# An antibody interface on the ribonuclease P protein

An arginine on a β-strand of the target lies where the antibody's variable domains meet, touching loops from both VH and VL. The target is the protein component of ribonuclease P, the enzyme that trims precursor tRNAs, from Streptomyces bikiniensis.

Target sequence: MLPTENRLRRREDFATAVRRGRRAGRPLLVVHLRSGATDPHAPGESAPPTRAGFVVSKAVGGAVVRNQVKRRLRHLVCDRLSALPPGSLVVVRALPGAGDADHAQLARDLDAALQRLLGGGTR

Starting antibody Fv: VH: QVQLQQSGPRLVRPSQTLSLTCAISGDSITNTDVLWSWIRQSPSRGLEWLGRTFYSGKFYNYYAVSVKSRITVNPDTSRNQFTLQLNSVTPEDTALYYCARTDLLLGEGLYFDYWGQGTLVTVSS VL: QSALTQPASVSGSPGQSITISCTGTSSDVDFLNYASWYQQHPDKAPKVLLYDVSKRPSGVSSRFSGSKSGNTASLTISGLQAEDQADYHCSSDEDTVYVVFGGGTKLTVL

The two are predicted to dock like this:
């Protein structure tokens, strides 16, 4: 379960992750990552917590399937929050095949995307 | 060195099924870090992506909306190849057909790093 | 009608630089953040020149460079050579699933 403080809610923040972040495409999902907020904050304050958002379109399946996929992706990202830099914005988009994928298949794609985004060049 | 070798009939009658094969060497149809696509080229429409197959624990397919009702892409692990089937063809399906690979490790976007040699398929009576 | 528009033809003389444009018809200026470019000689398969706007695969000459401004991606060929006479195609992906190609540009080297 993804805690409320780690949920991406604002349309502007989704756009920031997509437009100003890096993208890693895998066969079943896409990850957009904007590492660390660039906004100034008061001296002595911690960076805001990492926030995650999820996009699951009708191409994935019916409402029940889409809700199941979204819940699985939330669990997978929740388990990996500590690997993300503080203040990150991450958006995970399910591709059509995600509706037919099991947990292990989604986890492998998420981990491959994160490995590339966290191990690759700066942006 | 990755190479894609195409084969299949060059003439198909209207209403029949177009079938082409792409044999892979230097890579595997089950490579989880690549996608395997069919693309065609005609004077009226230029290059047109038709669909792909890929492996992630099992095989999946994504198809272009324009051909989704008629297309099937079939992987074959024993022969390390994949086949395009396009049903109910018309003369508008006359085109030069290519298979191609997409690498997922280097690029953020989808691009085709290796292409087959191309097969001109004519659909006519 | 392609969602990516290219000029039908361009020409240049040996040694010059030329630029081929690729413009999206959508208001989504991020659509071309992942543009790729292909060179196609007569009777040959396309060959990738650039991906992710400006990245060159191994073995592609540094004479080929790419950029993006707004909803337009550009391929620049410097030090034009006779061998550069070919068709050039731009491409981008839609939602990381669908691939869209431009109509192609015929480059003539005079």
């Amino acid at each position: 379960m993804l805690p409320t403080e780690n949920r991406l809610r604002r349309r502007e923040d989704f756009a920031t992750a997509v437009r100003r972040g890096r993208r890693a495409g895998r066969p079943l999902l896409v990850v957009h990552l904007r590492s660390g907020a660039t906004d100034p904050h008061a001296p002595g304050e911690s960076a805001p917590p990492t926030r995650a958002g999820f996009v699951v379109s009708k191409a994935v399946g019916g409402a029940v399937v889409r809700n199941q996929v979204k819940r699985r992706l939330r669990h997978l990202v929740c388990d990996r929050l500590s690997a993300l830099p503080p203040g990150s914005l991450v958006v995970v988009r399910a591709l059509p095949g995600a509706g037919d994928a099991d947990h292990a298949q989604l986890a492998r794609d998420l981990d491959a995307a994160l490995q590339r985004l966290l191990g690759g060049g700066t942006r | 060195q990755v190479q894609l070798q195409q084969s299949g009939p060059r003439l198909v009658r209207p209403s029949q099924t177009l079938s082409l094969t792409c044999a892979i060497s230097g890579d595997s149809i089950t490579n989880t870090d690549v996608l395997w696509s069919w693309i065609r080229q005609s004077p009226s429409r230029g290059l047109e992506w038709l669909g792909r197959t890929f492996y992630s624990g099992k095989f999946y397919n994504y198809y272009a909306v324009s051909v989704k009702s008629r297309i099937t892409v079939n992987p074959d692990t024993s022969r390390n190849q994949f086949t395009l089937q396009l049903n109910s063809v018309t003369p508008e399906d006359t085109a030069l057909y290519y298979c191609a690979r997409t690498d997922l490790l280097l690029g953020e976007g989808l691009y085709f790093d290796y292409w087959g040699q191309g097969t001109l398929v004519t659909v006519s009576s | 009608q392609s969602a990516l528009t290219q000029p039908a033809s361009v020409s240049g003389s040996p040694g010059q630089s030329i630029t081929i444009s690729c413009t999206g018809t959508s208001s989504d200026v991020d659509f071309l953040n992942y543009a790729s470019w292909y060179q196609q000689h007569p009777d040959k398969a396309p060959k990738v020149l650039l991906y992710d706007v400006s990245k060159r695969p191994s073995g592609v000459s540094s004479r080929f460079s790419g950029s993006k401004s707004g909803n337009t991606a550009s391929l620049t060929i410097s030090g034009l050579q006779a061998e550069d006479q070919a068709d050039y195609h731009c491409s981008s992906d839609e939602d990381t699933v669908y691939v869209v190609f431009g109509g192609g540009t015929k480059l003539t080297v005079l």

Numbering is sequential along each chain. Antibody residues carry the prefix VH or VL, and residues without a prefix belong to the target. Structures and binding changes alike are computed, not measured, and reflect how a structure prediction model rates each variant's interface.

That arginine, R23, belongs to a basic surface that includes R19, R22, R26, R93 and R116. Alongside lie the nonpolar P27, L28, V30 and L95. Each variant is made from and compared with the working design, the best so far, which is initially the starting Fv.

## CDR-H2 and the loops facing R19 and R116

VH G107Y + VL N33W is expected to reduce affinity. In CDR-L1, the tryptophan rests against V18 and R19, where asparagine only grazed R19. In CDR-H3, the tyrosine keeps glycine's backbone hydrogen bond to R116, but neighboring VH E108 loses its backbone bond to R23. Replacing glycine may strain the loop, although either substitution could be responsible.

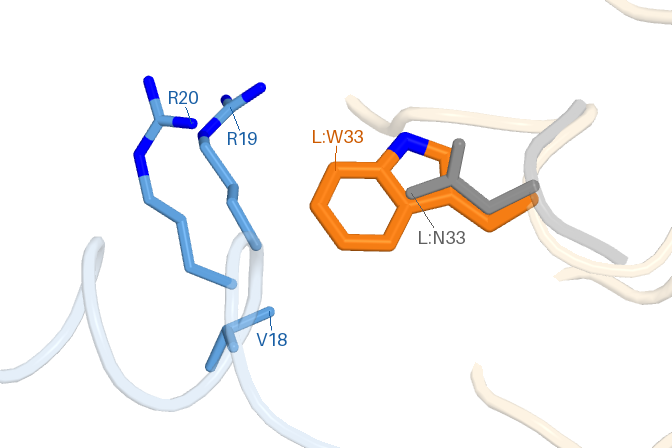
VL N33W near V18, R19 and R20, with the old side chain in gray, the new one in orange and target residues in blue. Here and below, any dashes link polar atoms that lie close in one sampled model; the description keeps to bonds found in a majority of the models.

VH G57W, in CDR-H2, gives a predicted loss. Glycine lies at the fringe of Q105 and R108, whereas tryptophan presses against Q105 and hydrogen bonds to it. However, VH L35 loses contact with P27, and VH F54 and VH S56 with L28. The bulky ring may gain its foothold at the expense of this nonpolar patch.

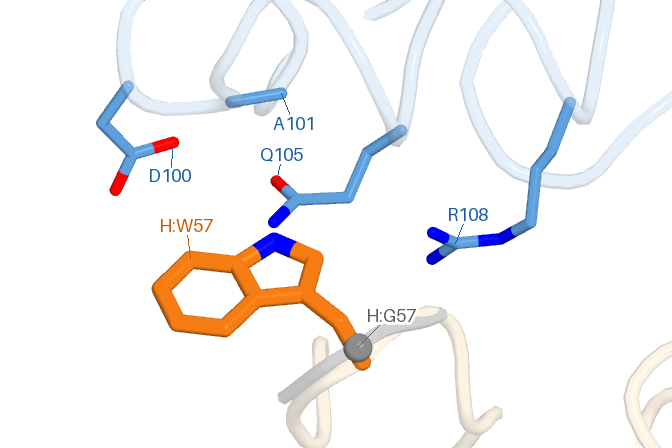
VH G57W beside D100, A101, Q105 and R108.

With VH S56D, predicted affinity decreases. Aspartate retains the backbone bond to Q105, shifts from L28 to P27 and forms a salt bridge with R108. It also approaches D109, so repulsion and poorer coverage of L28 may outweigh the new ion pair.

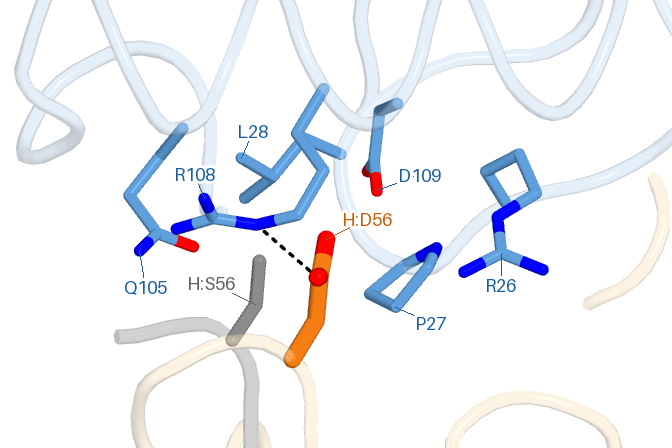
VH S56D among P27, L28, Q105, R108 and D109.

VH L104F + VH G107D is predicted to bind much more weakly. The original CDR-H3 residues both hydrogen bond to R116 through their backbones, and the leucine lies against R26 and P27. The variant cannot be placed reliably on the target, so contacts cannot explain the loss. The starting Fv remains the working design.

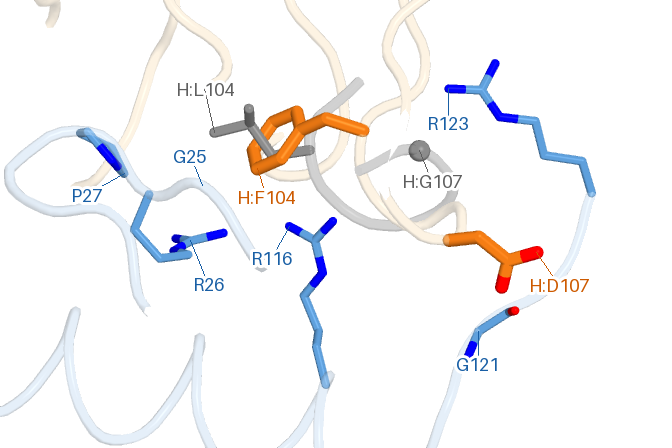
VH L104F + VH G107D, shown with R26, P27, R116 and R123.

## The R23 to R26 strand and its surroundings

VH T32G + VL D95E is expected to enhance affinity and becomes the working design. In CDR-H1, glycine preserves threonine's backbone hydrogen bond to R26, which needs no side chain. In CDR-L3, glutamate gives up aspartate's backbone bond to R93 and only brushes the target's L95. These contacts do not explain the gain, and neither substitution can be credited alone.

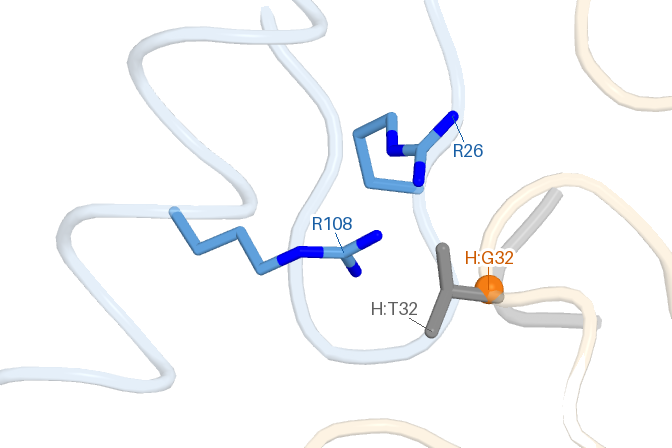
VH T32G near R26 and R108.

VL Y34E + VL T96W leaves predicted affinity about the same and is not kept. Glutamate maintains tyrosine's contact with R23 and adds salt bridges to R23 and R123. Tryptophan extends threonine's contact with V30 to R23, G25, R26 and L95, while VH L104 loses R26. Opposing effects could be hidden in this pair.

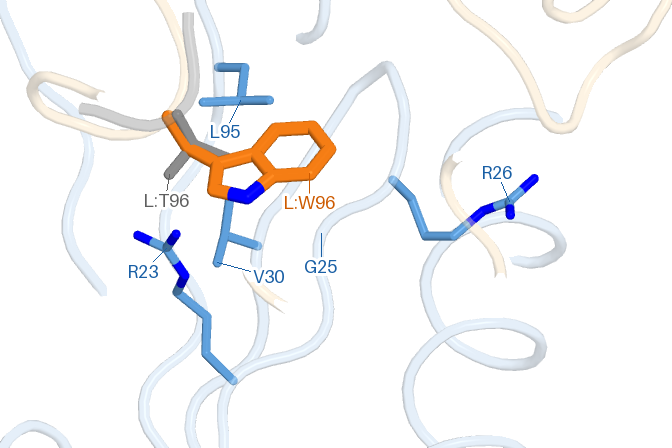
VL T96W with R23, G25, R26, V30 and L95.

For VH E108T + VL D30E, the predicted effect is neutral. In CDR-H3, threonine forfeits the salt bridges to R22 and R123, but stays against R23, keeps its own backbone bond to it and hydrogen bonds to R116. The longer acid in CDR-L1 pairs with R19 as before. The lost bridges appear replaceable, and the working design stands.

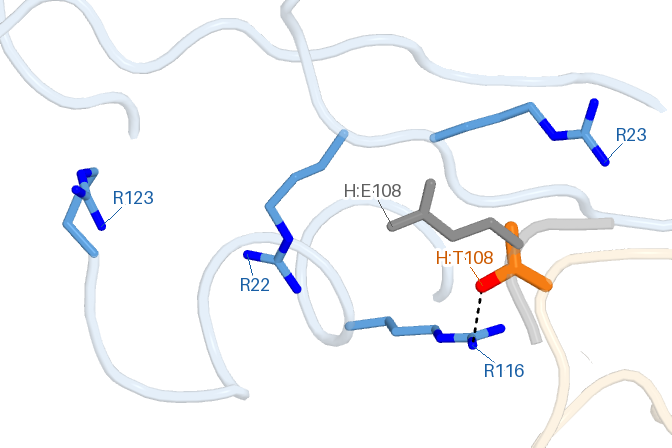
VH E108T among R22, R23, R116 and R123.

VL Y34Q is predicted to bind about as tightly as the working design and is set aside. Glutamine lies along R23 as tyrosine did and adds a hydrogen bond, while VH E108 loses its salt bridge to R22 and its bond to the R23 backbone. An aromatic ring seems unnecessary at this CDR-L1 position.

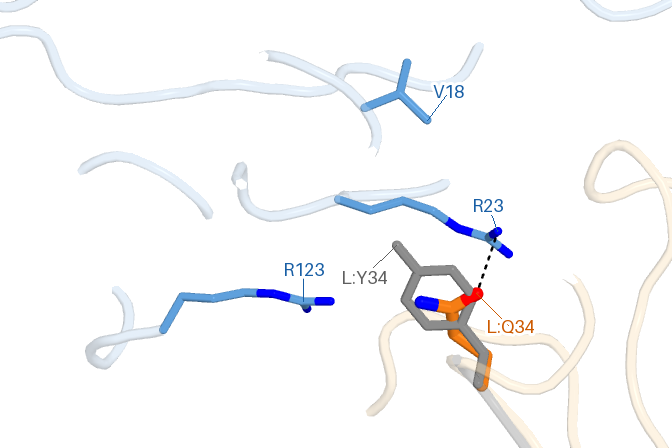
VL Y34Q near V18, R23 and R123.

The predicted effect of VH F59W + VH L110I is negative. Neither ring at VH 59 makes steady contact with the target, and both side chains at VH 110 scarcely reach R23. Elsewhere, VH L104 loses its backbone bond to R116 and VH S56 leaves L28. The cost may be indirect, arising from altered loop shape.

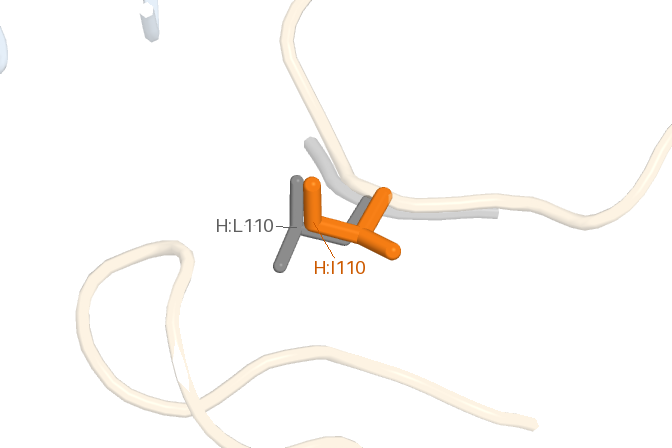
VH L110I, with no target residue close enough to be drawn.

With VL T96F, predicted affinity increases, and the substitution is carried forward. Threonine touches only V30, whereas phenylalanine also covers R23, G25 and R26. A flat ring plausibly suits this spot because G25 has no side chain, leaving room between the aliphatic stems of the arginines. Tryptophan reached the same surface without a net predicted gain, perhaps because of its size or the accompanying VL Y34E.

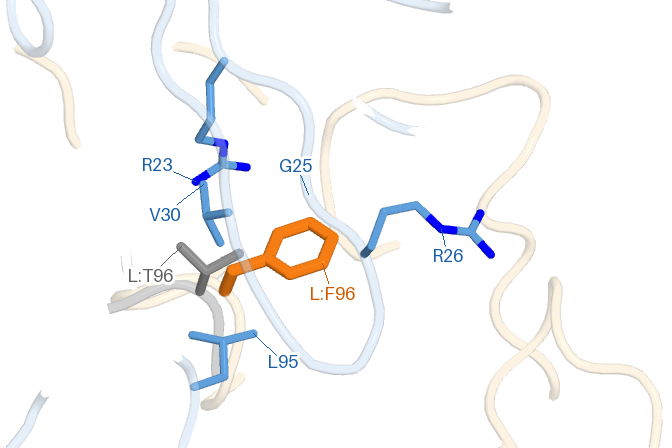
VL T96F with R23, G25, R26, V30 and L95.

VL E95N makes little predicted difference and is not adopted. In the current working design, the glutamate has both a backbone hydrogen bond and a salt bridge to R93. Asparagine keeps only the backbone bond, suggesting that the charge contributes little.

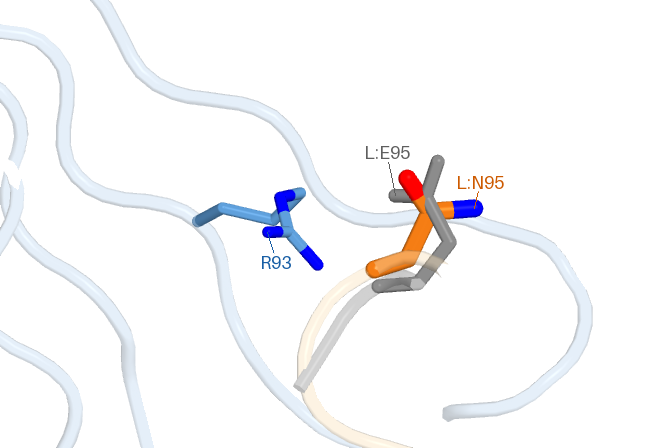
VL E95N beside R93.

## The VH contacts around P27

VH S56R has an essentially neutral predicted effect, so serine stays. Serine touches L28 and hydrogen bonds to Q105. Arginine stretches across P27, L28 and Q105 and pairs with D109, but it also nears R26, which loses its bond to the VH G32 backbone. As with aspartate here, the mixed charges nearby seem to offer both attraction and repulsion.

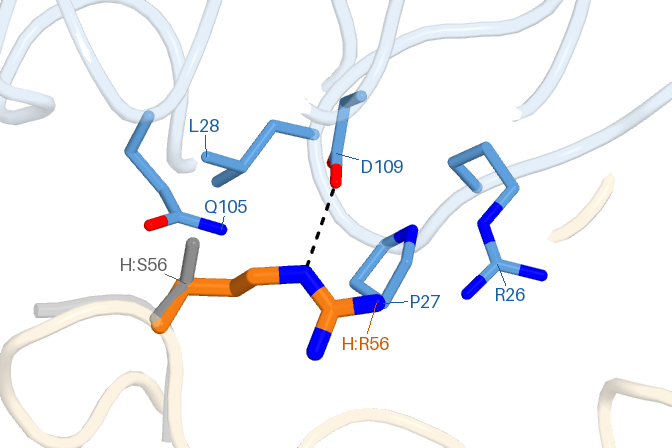
VH S56R among R26, P27, L28, Q105 and D109.

VH L104Y is expected to reduce affinity. Tyrosine keeps leucine's contact with P27 and backbone bond to R116, and it also reaches R26. Meanwhile, VH G32 loses its bond to R26 and VH L35 parts from P27. The ring may crowd CDR-H1, a reading consistent with the earlier predicted loss for the pair containing VH L104F.

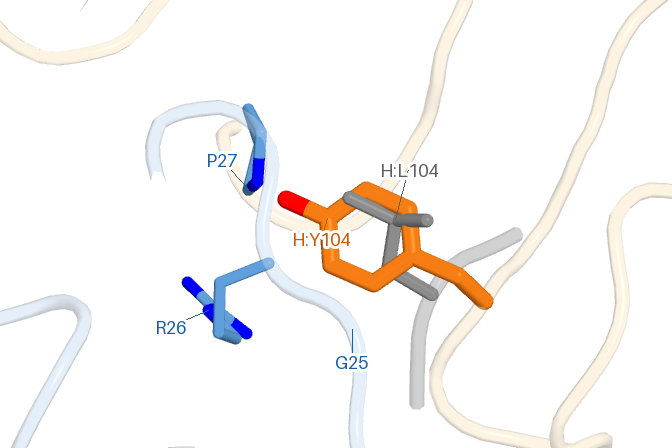
VH L104Y beside G25, R26 and P27.

## CDR-L1 and CDR-H1 at the flanks

VL V29P yields a slight predicted gain and joins the working design. Valine only skims R19, whereas proline settles against V18, and adjacent VL D30 gains a salt bridge to R23. Proline restricts the backbone and may hold CDR-L1 in a shape suited to these contacts.

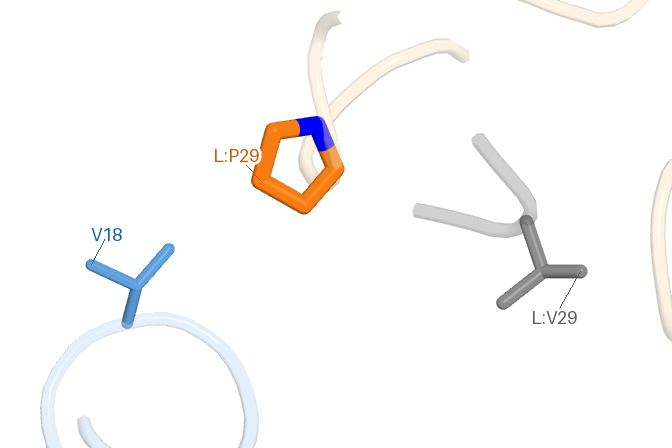
VL V29P near V18, with the old binder laid onto the new pose.

VH D33Y is predicted to bind more weakly. Aspartate forms a salt bridge with R26, while tyrosine merely leans on it. The backbone bonds from VH L104 to R116 and from VL E95 to R93 also disappear. Here the charge pairing appears to matter more than added surface.

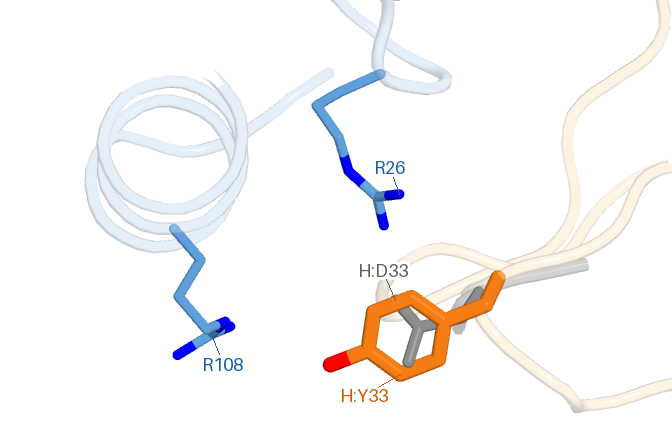
VH D33Y near R26 and R108.

VH G32Y + VL Y34D brings no clear change in predicted affinity and is not retained. The new tyrosine preserves the backbone bond to R26 and adds contact with R108. The short aspartate largely withdraws from R23, and VL D30 loses its bridge to that arginine. Either both positions are tolerant or their effects cancel.

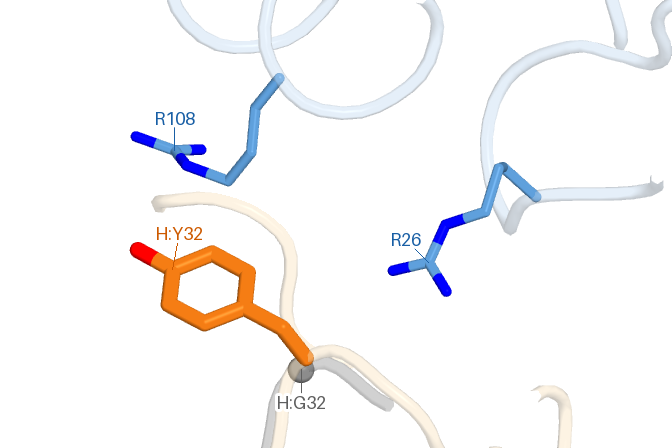
VH G32Y near R26 and R108.

## CDR-L3 and CDR-H3 around R23

With VL Y34Q + VL F96Y, predicted affinity holds roughly steady, and the working design is unchanged. Glutamine replaces packing against R23 with a hydrogen bond. Tyrosine covers the same residues as phenylalanine and also bonds to the G25 backbone. Since VL Y34Q alone was neutral earlier, the added hydroxyl probably offers little, perhaps because it must shed water to form that bond.

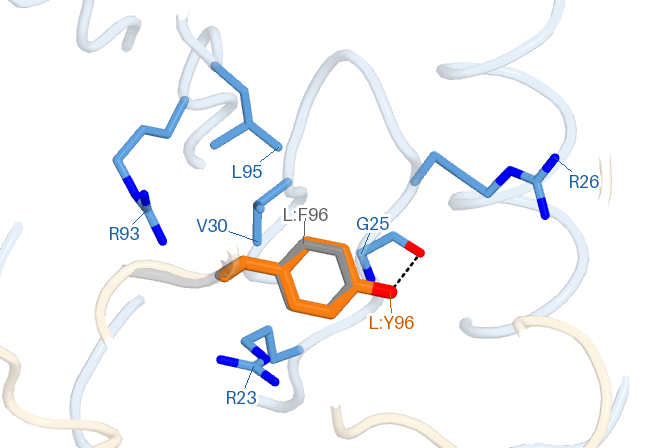
VL F96Y with R23, G25, R26 and V30.

VL F96S produces a predicted loss. Serine still touches V30 but no longer covers R23, G25 or R26, and VL E95 loses its backbone bond to R93. The footprint resembles that of threonine, supporting the inference that the ring's coverage of the strand is valuable.

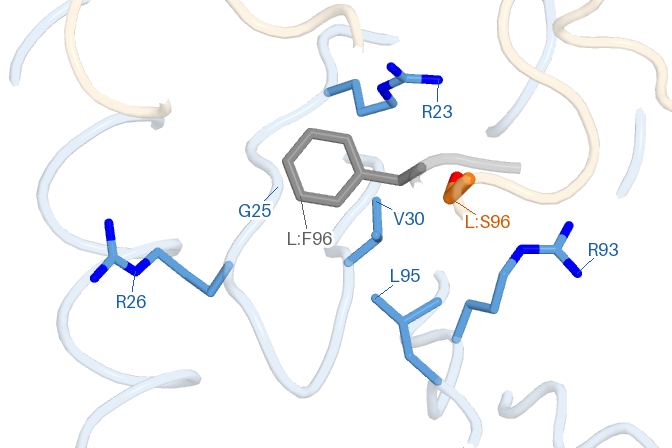
VL F96S with R23, G25, R26, V30 and R93.

VH G32T + VH E108W is predicted to bind slightly more tightly and is kept. The restored threonine makes the same backbone bond to R26 as glycine. Tryptophan gives up the salt bridge that glutamate now makes with R116, keeps the backbone bond to R23 and lies against R23, A24 and R116. An indole can interact favorably with arginine, which may offset the lost charge, but the pair does not isolate its effect.

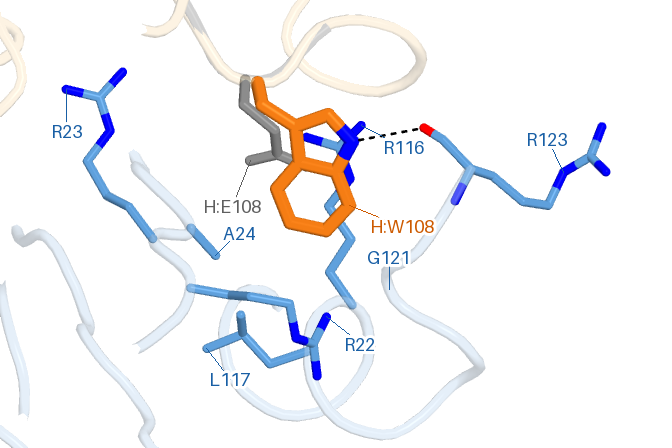
VH E108W among R22, R23, A24 and R116.

## The interface as a whole

This variant is the best overall, with a confidently modelled interface and a large predicted gain over the start. Its net substitutions are VH E108W + VL V29P + VL D95E + VL T96F.

Final design: VH: QVQLQQSGPRLVRPSQTLSLTCAISGDSITNTDVLWSWIRQSPSRGLEWLGRTFYSGKFYNYYAVSVKSRITVNPDTSRNQFTLQLNSVTPEDTALYYCARTDLLLGWGLYFDYWGQGTLVTVSS VL: QSALTQPASVSGSPGQSITISCTGTSSDPDFLNYASWYQQHPDKAPKVLLYDVSKRPSGVSSRFSGSKSGNTASLTISGLQAEDQADYHCSSDEEFVYVVFGGGTKLTVL

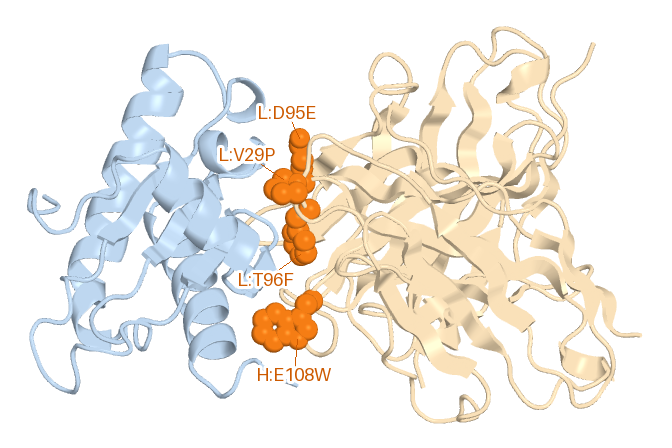
The final complex, with the target in pale blue, the binder in pale orange and side chains that differ from the start as orange spheres.

The predictions favor a binder that covers the R23 to R26 strand with aromatic rings while pairing its arginines with acids. The clearest preferences are phenylalanine at VL 96, over G25 and V30, with tyrosine apparently comparable, and aspartate at VH 33, opposite R26. VL D30 and VL D93 supply the acids for R23. Proline at VL 29 adds a slight predicted benefit, while tryptophan at VH 108 and glutamate at VL 95 are favored only as members of pairs.

In the model, VH L35, VH F54, VH Y60 and VH Y62 carry the neighboring surface around P27, L28 and G97, and the backbone of VH 104 to 107 holds R116. Leucine is favored over aromatic rings at VH 104. Glycine is the safer choice at VH 107, although its replacements occur only in pairs. VH 32 and VL 34 appear tolerant of varied side chains.

The predictions argue against a small polar residue at VL 96, tyrosine in place of the acid at VH 33, tryptophan at VH 57 and aspartate at VH 56, near D109. Even on this basic target, an extra salt bridge does not reliably raise predicted affinity, so each new contact has to be weighed against those it displaces.